# Mutating a nanobody against the FdxN element excision controlling factor protein

The target was the cyanobacterial FdxN element excision controlling factor protein.

Target sequence: MDKLNLYRELIQKLLTARAKLRSKSDPVESQTIFDTTKDHYQLVHVGWKDSSTRIYGCVLHIDIKDGKIWVQHDGTEDAIADQLVSEGVPKQDIVIAYHAPHVRQYTEFAVG

Starting nanobody, numbered sequentially along the chain: EVQLVESGGGLVQAGGSLRLSCVASGITLENGWHAWYRQPPGNERDWVATIIVDETNYADSVKGRFTVSRDNAKNTLYLQMNSLEPEDTATYYCWDLKEDIWGQGTLVTVSS

Co-folded model of the target and the binder:
């Protein structure tokens, strides 16, 4: 099993766990959307909060690209990049992709 | 049955060294993702070191002092701990990504 396959397993595990944090009685659903062929991984909230309030949005979007983990969007309070590091992913294998490319050089994370 | 068993913990003076072992049964450690974590008394479990296939990564607090390695013939993961400090006092656990399993832990106490 190569490193990229292990990254795929970890990303799916983490997003699946995040989806389960939402109460089953919550009318808004947390859905995981995984394309393991093209390496796109999303967590989406979808539903109706009440009779007139629509909830639809991407909470997390992660790609595997160029041998690295690209965090394309993170709408959570507990940053997924920090969780990846705490699981042992080298910071140089993580791109904080929602930062503009010219500012990525001022962190320990990868530029691309 | 799948099992991880840690050993090698004990009492050591600051500045000393210990080597921890994690023997796996029911799974093969080669080419996998395995990690050491530690839980200081009264605190949360913290990531220490990871081996992903043959690449290693370390928490900042242990870089240069700890080394993770694997002996594939013995199906055993090692953590060599040098220059131990009282802050390294914790129960140390090994972990496997694929089965998402933990060992029972081995206690390391570092006296000043």
């Amino acid at each position: 099993m190569d490193k990229l396959n292990l990254y795929r397993e970890l990303i799916q595990k983490l997003l699946t766990a995040r989806a389960k944090l939402r109460s089953k009685s919550d009318p808004v659903e947390s859905q995981t959307i995984f394309d393991t062929t093209k390496d796109h991984y999303q967590l989406v909230h979808v539903g109706w909060k009440d009779s007139s309030t629509r909830i639809y949005g991407c909470v997390l979007h992660i790609d595997i690209k160029d041998g690295k983990i690209w965090v394309q969007h993170d709408g959570t309070e507990d940053a997924i990049a920090d969780q990846l590091v705490s699981e042992g992913v080298p910071k140089q294998d993580i791109v904080i992709a929602y930062h503009a490319p010219h500012v990525r050089q001022y962190t320990e994370f990868a530029v691309g | 049955e799948v099992q991880l068993v840690e050993s090698g913990g004990g009492l050591v003076q600051a500045g000393g060294s210990l080597r921890l072992s994690c023997v796996a049964s029911g799974i093969t450690l080669e080419n996998g993702w395995h990690a050491w974590y530690r839980q200081p008394p009264g605190n949360e479990r913290d990531w220490v070191a990871t081996i992903i296939v043959d690449e290693t990564n370390y928490a900042d607090s242990v870089k240069g002092r700890f080394t993770v390695s694997r002996d594939n013939a013995k199906n055993t993961l090692y953590l060599q701990m040098n220059s131990l400090e009282p802050e390294d006092t914790a129960t140390y656990y090994c972990w496997d990504l694929k089965e998402d399993i933990w060992g029972q832990g081995t206690l390391v106490t570092v006296s000043s």

All structures here were modeled, so every effect on binding is a prediction rather than a measurement.

## Trial 1: p.Gly32Ala/p.Asn57Ile

The first trial changed two residues of the starting binder. Gly32, in CDR1, grazed the target's Leu6. Asn57, in CDR2, lay against a target loop, hydrogen-bonding to the backbone of Gly88 and resting on Pro90.

The pair was expected to hurt binding severely, and the starting design was kept. The variant could not be placed reliably on the target. Isoleucine has no side-chain group for hydrogen bonding, and alanine allows fewer backbone shapes than glycine, so either mutation could have been responsible.

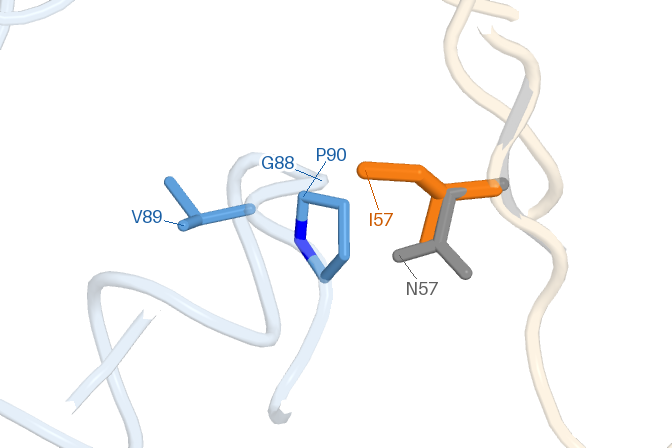
Close-up of p.Asn57Ile on the earlier design's pose, with the old side chain in gray, the new one in orange and target Gly88, Val89 and Pro90 in blue. The close-ups each come from a single predicted structure, whose polar contacts are dashed; the text counts only contacts that most of the models share.

## Trial 2: p.Trp33Val

Trp33, in CDR1, covered a hydrophobic patch formed by target Leu6, Tyr7, Leu10 and Val89. It also made a hydrogen bond to the backbone of target Glu87.

Valine was predicted to be highly damaging and was discarded. No convincing complex emerged. Although hydrophobic, valine was probably too short to span a patch reaching from a helix to a loop.

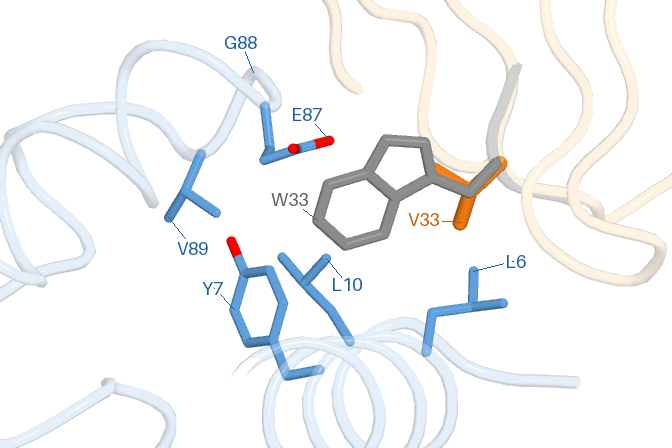
p.Trp33Val on the earlier design's pose, beside target Leu6, Tyr7, Leu10 and Val89.

## Trial 3: p.Asn31Trp

Asn31, also in CDR1, sat at the edge of the interface and only brushed target Met1 and Leu6.

Tryptophan was expected to help, and this variant became the best design so far. The new ring made light contact with target Asp2 and Leu6, while binder Trp33 gained packing against target Gly88. A small shift in the loop may have contributed, but these modest changes did not clearly explain the gain.

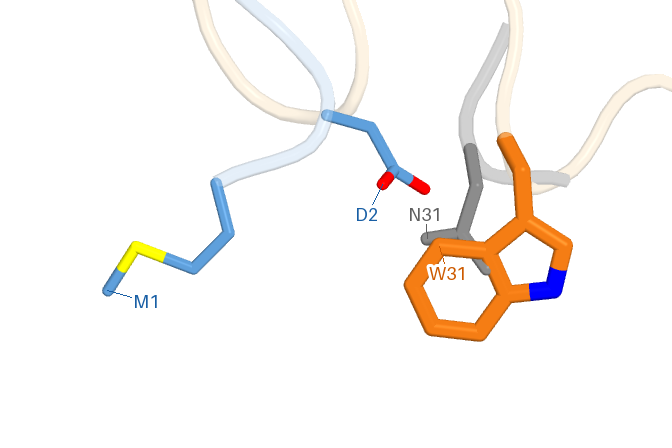
p.Asn31Trp near target Met1 and Asp2.

## Trial 4: p.Glu55Asn/p.Leu97Asn

Glu55, in CDR2, formed a salt bridge with target Lys3, although it also lay near the like charge of target Asp93. Leu97, in CDR3, packed against target Leu10.

Replacing both with asparagine was predicted to be very damaging, so neither mutation was retained. The binding mode became uncertain. Any relief from repulsion may have been outweighed by losing the salt bridge or by putting a polar amide against a leucine.

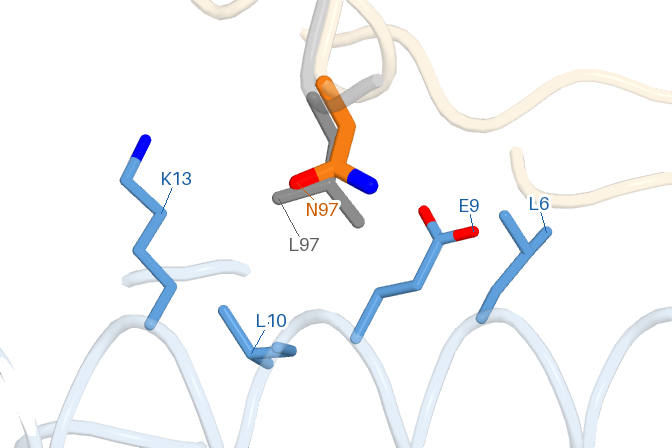
p.Leu97Asn on the earlier design's pose, with target Leu6, Glu9, Leu10 and Lys13.

## Trial 5: p.Trp95Asn/p.Lys98Arg

Both positions lay in CDR3. Trp95 made glancing contact with target Lys13 and Glu87, and Lys98 formed a salt bridge with target Glu9.

These mutations were expected to hurt substantially and were dropped. The model gave no dependable placement. Arginine preserves the positive charge, though with a bulkier tip, while asparagine removes a large ring that may have supported the binder's own loop. The trial could not separate these effects.

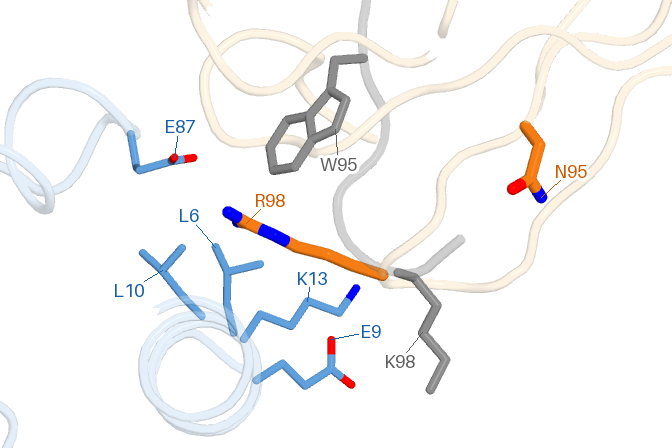
p.Trp95Asn/p.Lys98Arg with target Glu9, Leu10, Lys13 and Glu87.

## Trial 6: p.Asn57Asp/p.Asp100Thr

Binder Asn57 still held the target loop at Gly88 and Pro90. Asp100, in CDR3, formed a salt bridge with target Lys13.

The combination was predicted to be severely damaging and was not carried forward. It yielded no credible bound structure. Aspartate resembles asparagine in shape, but its charged side chain cannot donate a hydrogen bond, which may have mattered beside the target backbone. Threonine also gave up the charge pairing with Lys13.

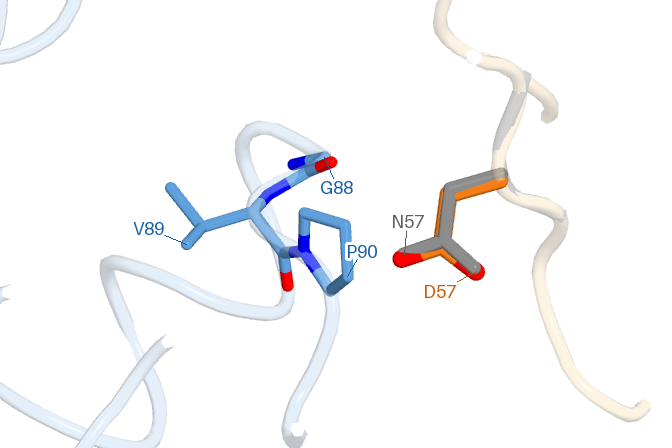
p.Asn57Asp on the earlier design's pose, next to target Gly88, Val89 and Pro90.

## Trial 7: p.Asn57Gly/p.Leu97Thr

This trial shortened two binder side chains: Asn57, which bonded to target Gly88 and touched Pro90, and Leu97, which lay on target Leu10.

Together they were expected to hurt badly, leaving the best design so far unchanged. No trustworthy pose was found. Glycine removes the amide entirely and threonine offers less nonpolar surface than leucine, so two separate parts of the interface may have loosened at once.

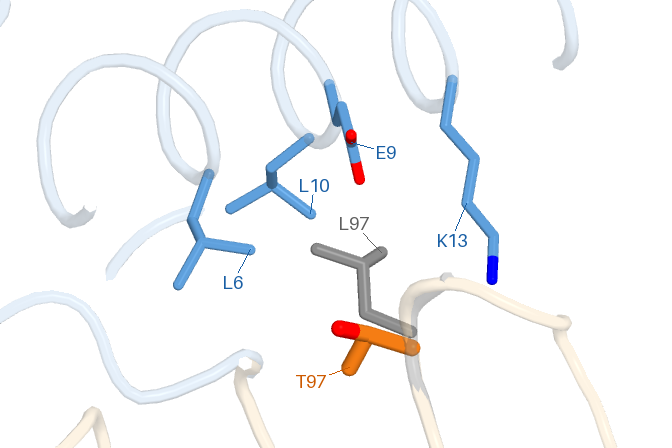
p.Leu97Thr on the earlier design's pose, facing target Leu6, Glu9, Leu10 and Lys13.

## Trial 8: p.Trp31Arg/p.Ile52Val

Binder Trp31 lightly touched target Asp2 and Leu6. Ile52, in CDR2, packed against target Lys3.

The prediction was that this pair would be strongly damaging, and it was set aside. The variant's position on the target was unresolved. Valine is one carbon smaller than isoleucine and may have reached the helix less well, while arginine brought a positive charge near the target's amino terminus and Lys3. Neither explanation was tested alone.

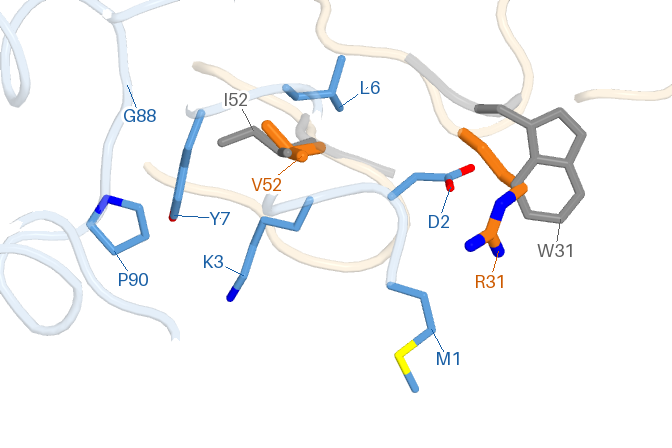
p.Trp31Arg/p.Ile52Val on the earlier design's pose, with target Met1, Asp2, Lys3 and Leu6.

## Trial 9: p.Trp33Phe/p.Asp100Trp

Binder Trp33 lay across target Leu6, Tyr7, Leu10, Gly88 and Val89 and bonded to the backbone of Glu87. Binder Asp100 paired with target Lys13.

The double mutation was predicted to be advantageous, and both changes entered the best design so far. Phe33 still covered Leu6, Tyr7, Leu10 and Val89; it lost the Gly88 contact and packed against Glu87 instead of hydrogen-bonding to it. Trp100 exchanged the salt bridge for packing on Leu10 and Lys13. Binder Tyr37 and the backbone of binder Lys98 also picked up hydrogen bonds, to the target's Ser86 backbone and Lys13 respectively.

Broader burial of the helix face plausibly repaid the lost polar contacts, since lysine's long hydrocarbon stem can pack against an aromatic ring. The credit could not be divided between the mutations.

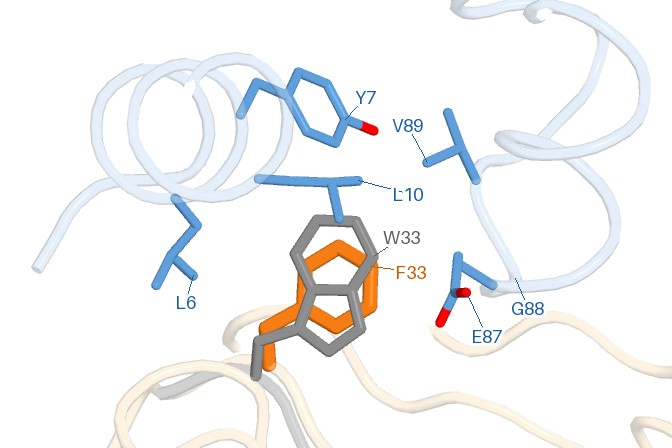
p.Trp33Phe among target Leu6, Tyr7, Leu10, Glu87 and Val89.

## Trial 10: p.Glu55Thr/p.Leu97Ile

Binder Glu55 now packed against target Lys3 as well as forming the salt bridge, still close to Asp93. Binder Leu97 touched target Leu6 and Leu10, and its backbone bonded to Lys13.

This pair was expected to hurt greatly and was rejected. No well-defined complex was obtained. Threonine lacks glutamate's reach and charge, and isoleucine branches closer to the backbone than leucine, so either could have disturbed the fit.

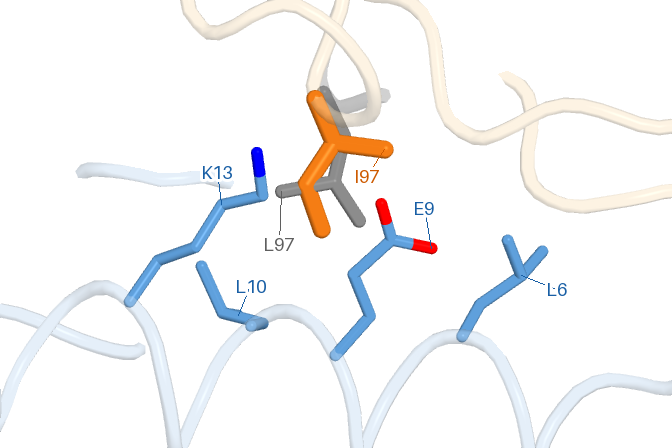
p.Leu97Ile with target Leu6, Glu9, Leu10 and Lys13.

## Trial 11: p.Leu97Phe

Here binder Leu97 was changed alone, at its site against target Leu6 and Leu10, where its backbone bonded to Lys13.

Phenylalanine was predicted to be highly damaging, so leucine stayed. The variant had no reliable pose, showing that hydrophobicity alone was insufficient. A need for leucine's particular size and shape would fit this result and the earlier trials containing asparagine, threonine and isoleucine.

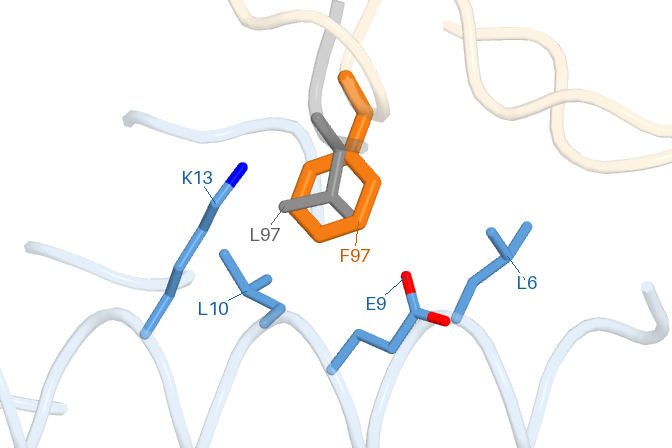
p.Leu97Phe beside target Leu6, Glu9, Leu10 and Lys13.

## Trial 12: p.Trp31Asn/p.Val53Ser

Binder Trp31, which by now packed on target Met1, was returned to asparagine. Val53, in CDR2, skimmed target Met1, Asp2, Lys3 and Leu6.

The two mutations were expected to help, and the variant took over as the best design so far. Asn31 and Ser53 each just grazed Leu6. Elsewhere, binder Trp47 gained packing on target Glu87, binder Ile52 on target Leu6, and binder Leu97 on target Glu9.

Less bulk at the rim may have let the central residues settle closer. Because tryptophan had been favored in trial 3, the preference at position 31 may have depended on its neighbors, or serine may have supplied the gain.

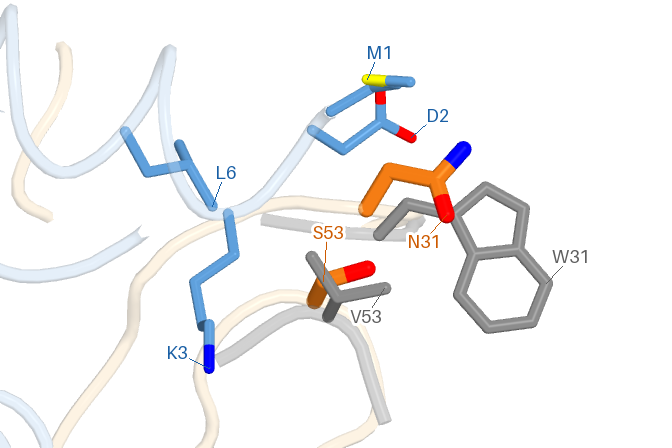
p.Trp31Asn/p.Val53Ser near target Met1, Asp2, Lys3 and Leu6.

## Trial 13: p.Asn31Met/p.Ser53Lys

Binder Asn31 and Ser53, each in faint contact with target Leu6, received longer side chains.

The predicted effect was very damaging, and both mutations were discarded. The binder could no longer be positioned with confidence. Lysine may have crowded the start of the helix or repelled target Lys3. Size alone at position 31 was a weaker explanation, since tryptophan had once fitted there.

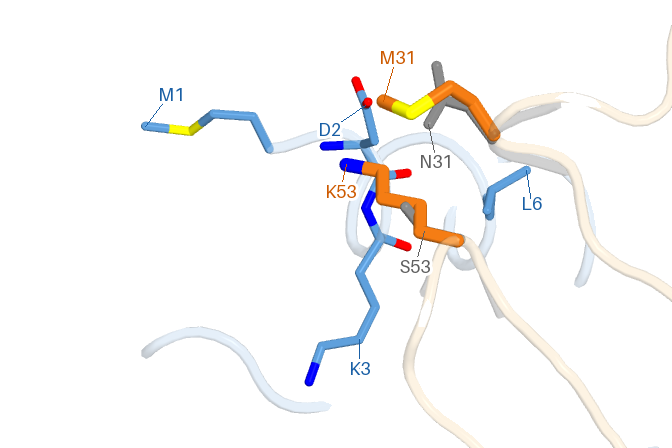
p.Asn31Met/p.Ser53Lys on the earlier design's pose, with target Met1, Asp2, Lys3 and Leu6.

## Trial 14: p.Asn57Leu

Binder Asn57, with its hydrogen bond to the target's Gly88 backbone and its contact with Pro90, was now mutated on its own.

Leucine was expected to hurt severely and was not kept. No convincing pose remained. Leucine is roughly asparagine's shape but nonpolar, which suggested that the amide's hydrogen bond mattered. The isoleucine, aspartate and glycine variants had likewise lacked a side-chain donor.

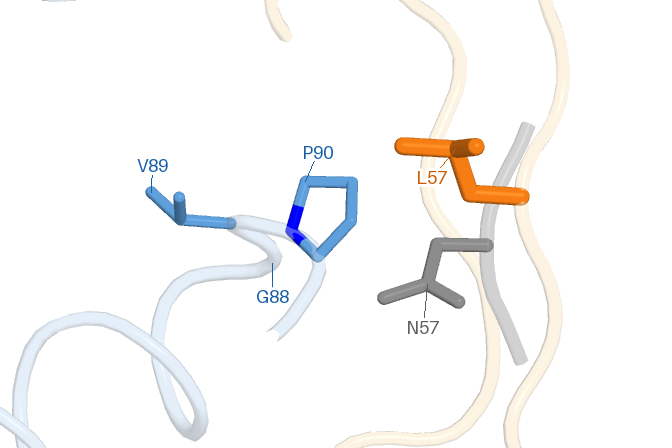
p.Asn57Leu against target Gly88, Val89 and Pro90.

## Trial 15: p.Ile52Glu

At this stage binder Ile52 packed against target Lys3, Leu6 and Tyr7.

Glutamate was predicted to be strongly damaging, so isoleucine remained. The modeled association was unreliable. Despite the nearby lysine, this site was largely nonpolar, and burying a carboxylate there probably cost more than a salt bridge could return.

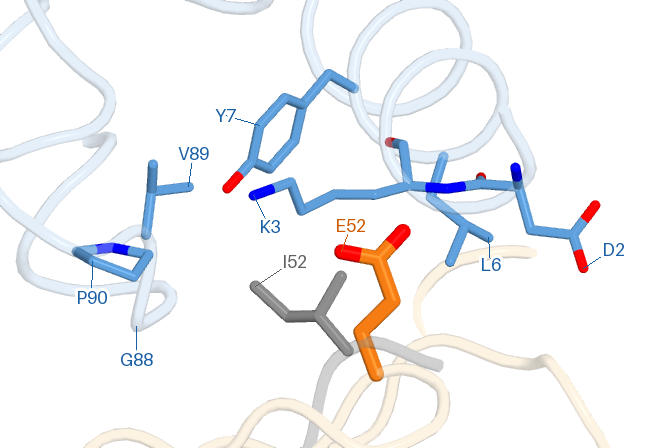
p.Ile52Glu on the earlier design's pose, beside target Lys3, Leu6 and Tyr7.

## Trial 16: p.Phe33Leu/p.Ile52Asp

Binder Phe33 covered target Leu6, Tyr7, Leu10, Glu87 and Val89. Binder Ile52 shared Leu6 and Tyr7 with it and also touched Lys3.

Changing both was expected to hurt considerably, and the variant was dropped. It produced no dependable complex. Aspartate probably met the same difficulty as glutamate in trial 15, so the cost of losing the ring at position 33 could not be judged separately.

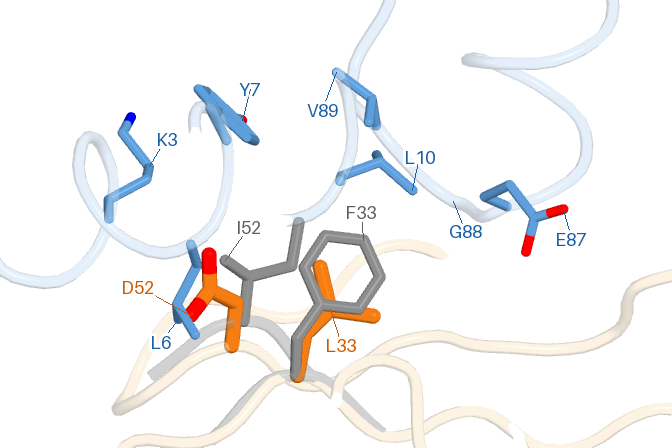
p.Phe33Leu/p.Ile52Asp on the earlier design's pose, with target Lys3, Leu6, Tyr7, Leu10 and Val89.

## Trial 17: p.Phe33Trp/p.Ser53Asn

Binder Phe33, spanning target Leu6, Tyr7, Leu10, Glu87 and Val89, was returned to tryptophan. Binder Ser53, which brushed Leu6, became asparagine.

This combination was predicted to be severely damaging and was not adopted. Its bound arrangement was uncertain. Tryptophan had fitted in earlier designs, so it may have become too large once Trp100 also lay on Leu10, or asparagine may have crowded the rim.

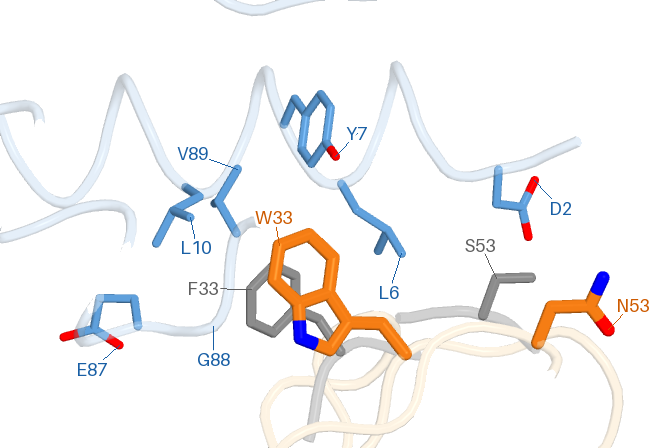
p.Phe33Trp/p.Ser53Asn with target Leu6, Tyr7, Leu10, Glu87 and Val89.

## The resulting design

The best design overall came from trial 12 and carried p.Trp33Phe/p.Val53Ser/p.Asp100Trp. Together these mutations were expected to help binding greatly relative to the start, although the modeled interface was only moderately certain.

Final nanobody: EVQLVESGGGLVQAGGSLRLSCVASGITLENGFHAWYRQPPGNERDWVATIISDETNYADSVKGRFTVSRDNAKNTLYLQMNSLEPEDTATYYCWDLKEWIWGQGTLVTVSS

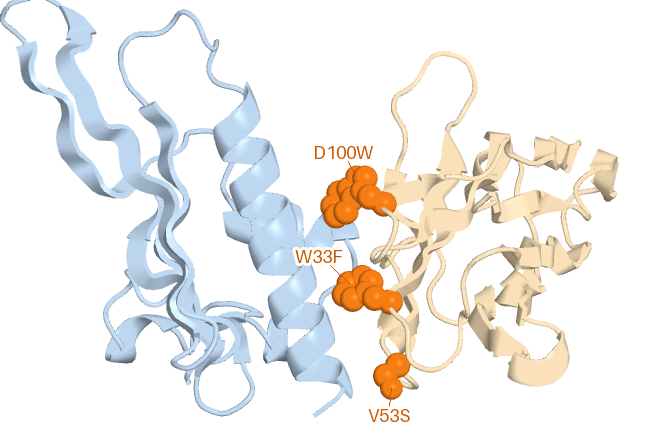
The whole final complex, with the target in pale blue, the binder in pale orange and the side chains that differ from the start as orange spheres.

## What the target wants from a binder

The predictions favored close nonpolar coverage of the target helix bearing Leu6, Tyr7 and Leu10. On the binder, that meant an aromatic ring at position 33, isoleucine at 52 and leucine at 97. Phe33 was favored together with Trp100, which extended the coverage to target Lys13.

Around this core, the predictions favored keeping binder Asn57 for its hydrogen bond to the target's Gly88 backbone. Binder Glu55 paired with target Lys3 and the backbone of binder Lys98 bonded to target Lys13, though neither position was mutated alone. Binder Tyr37, Trp47 and Thr50 held target Ser86 through Gly88 but were never varied. At the rim, a small serine at binder position 53 was favored alongside Asn31.

The clearest things to avoid, according to the predictions, were a short side chain at binder position 33, an acid at 52, a bulky ring at 97 and a nonpolar replacement for the amide at 57.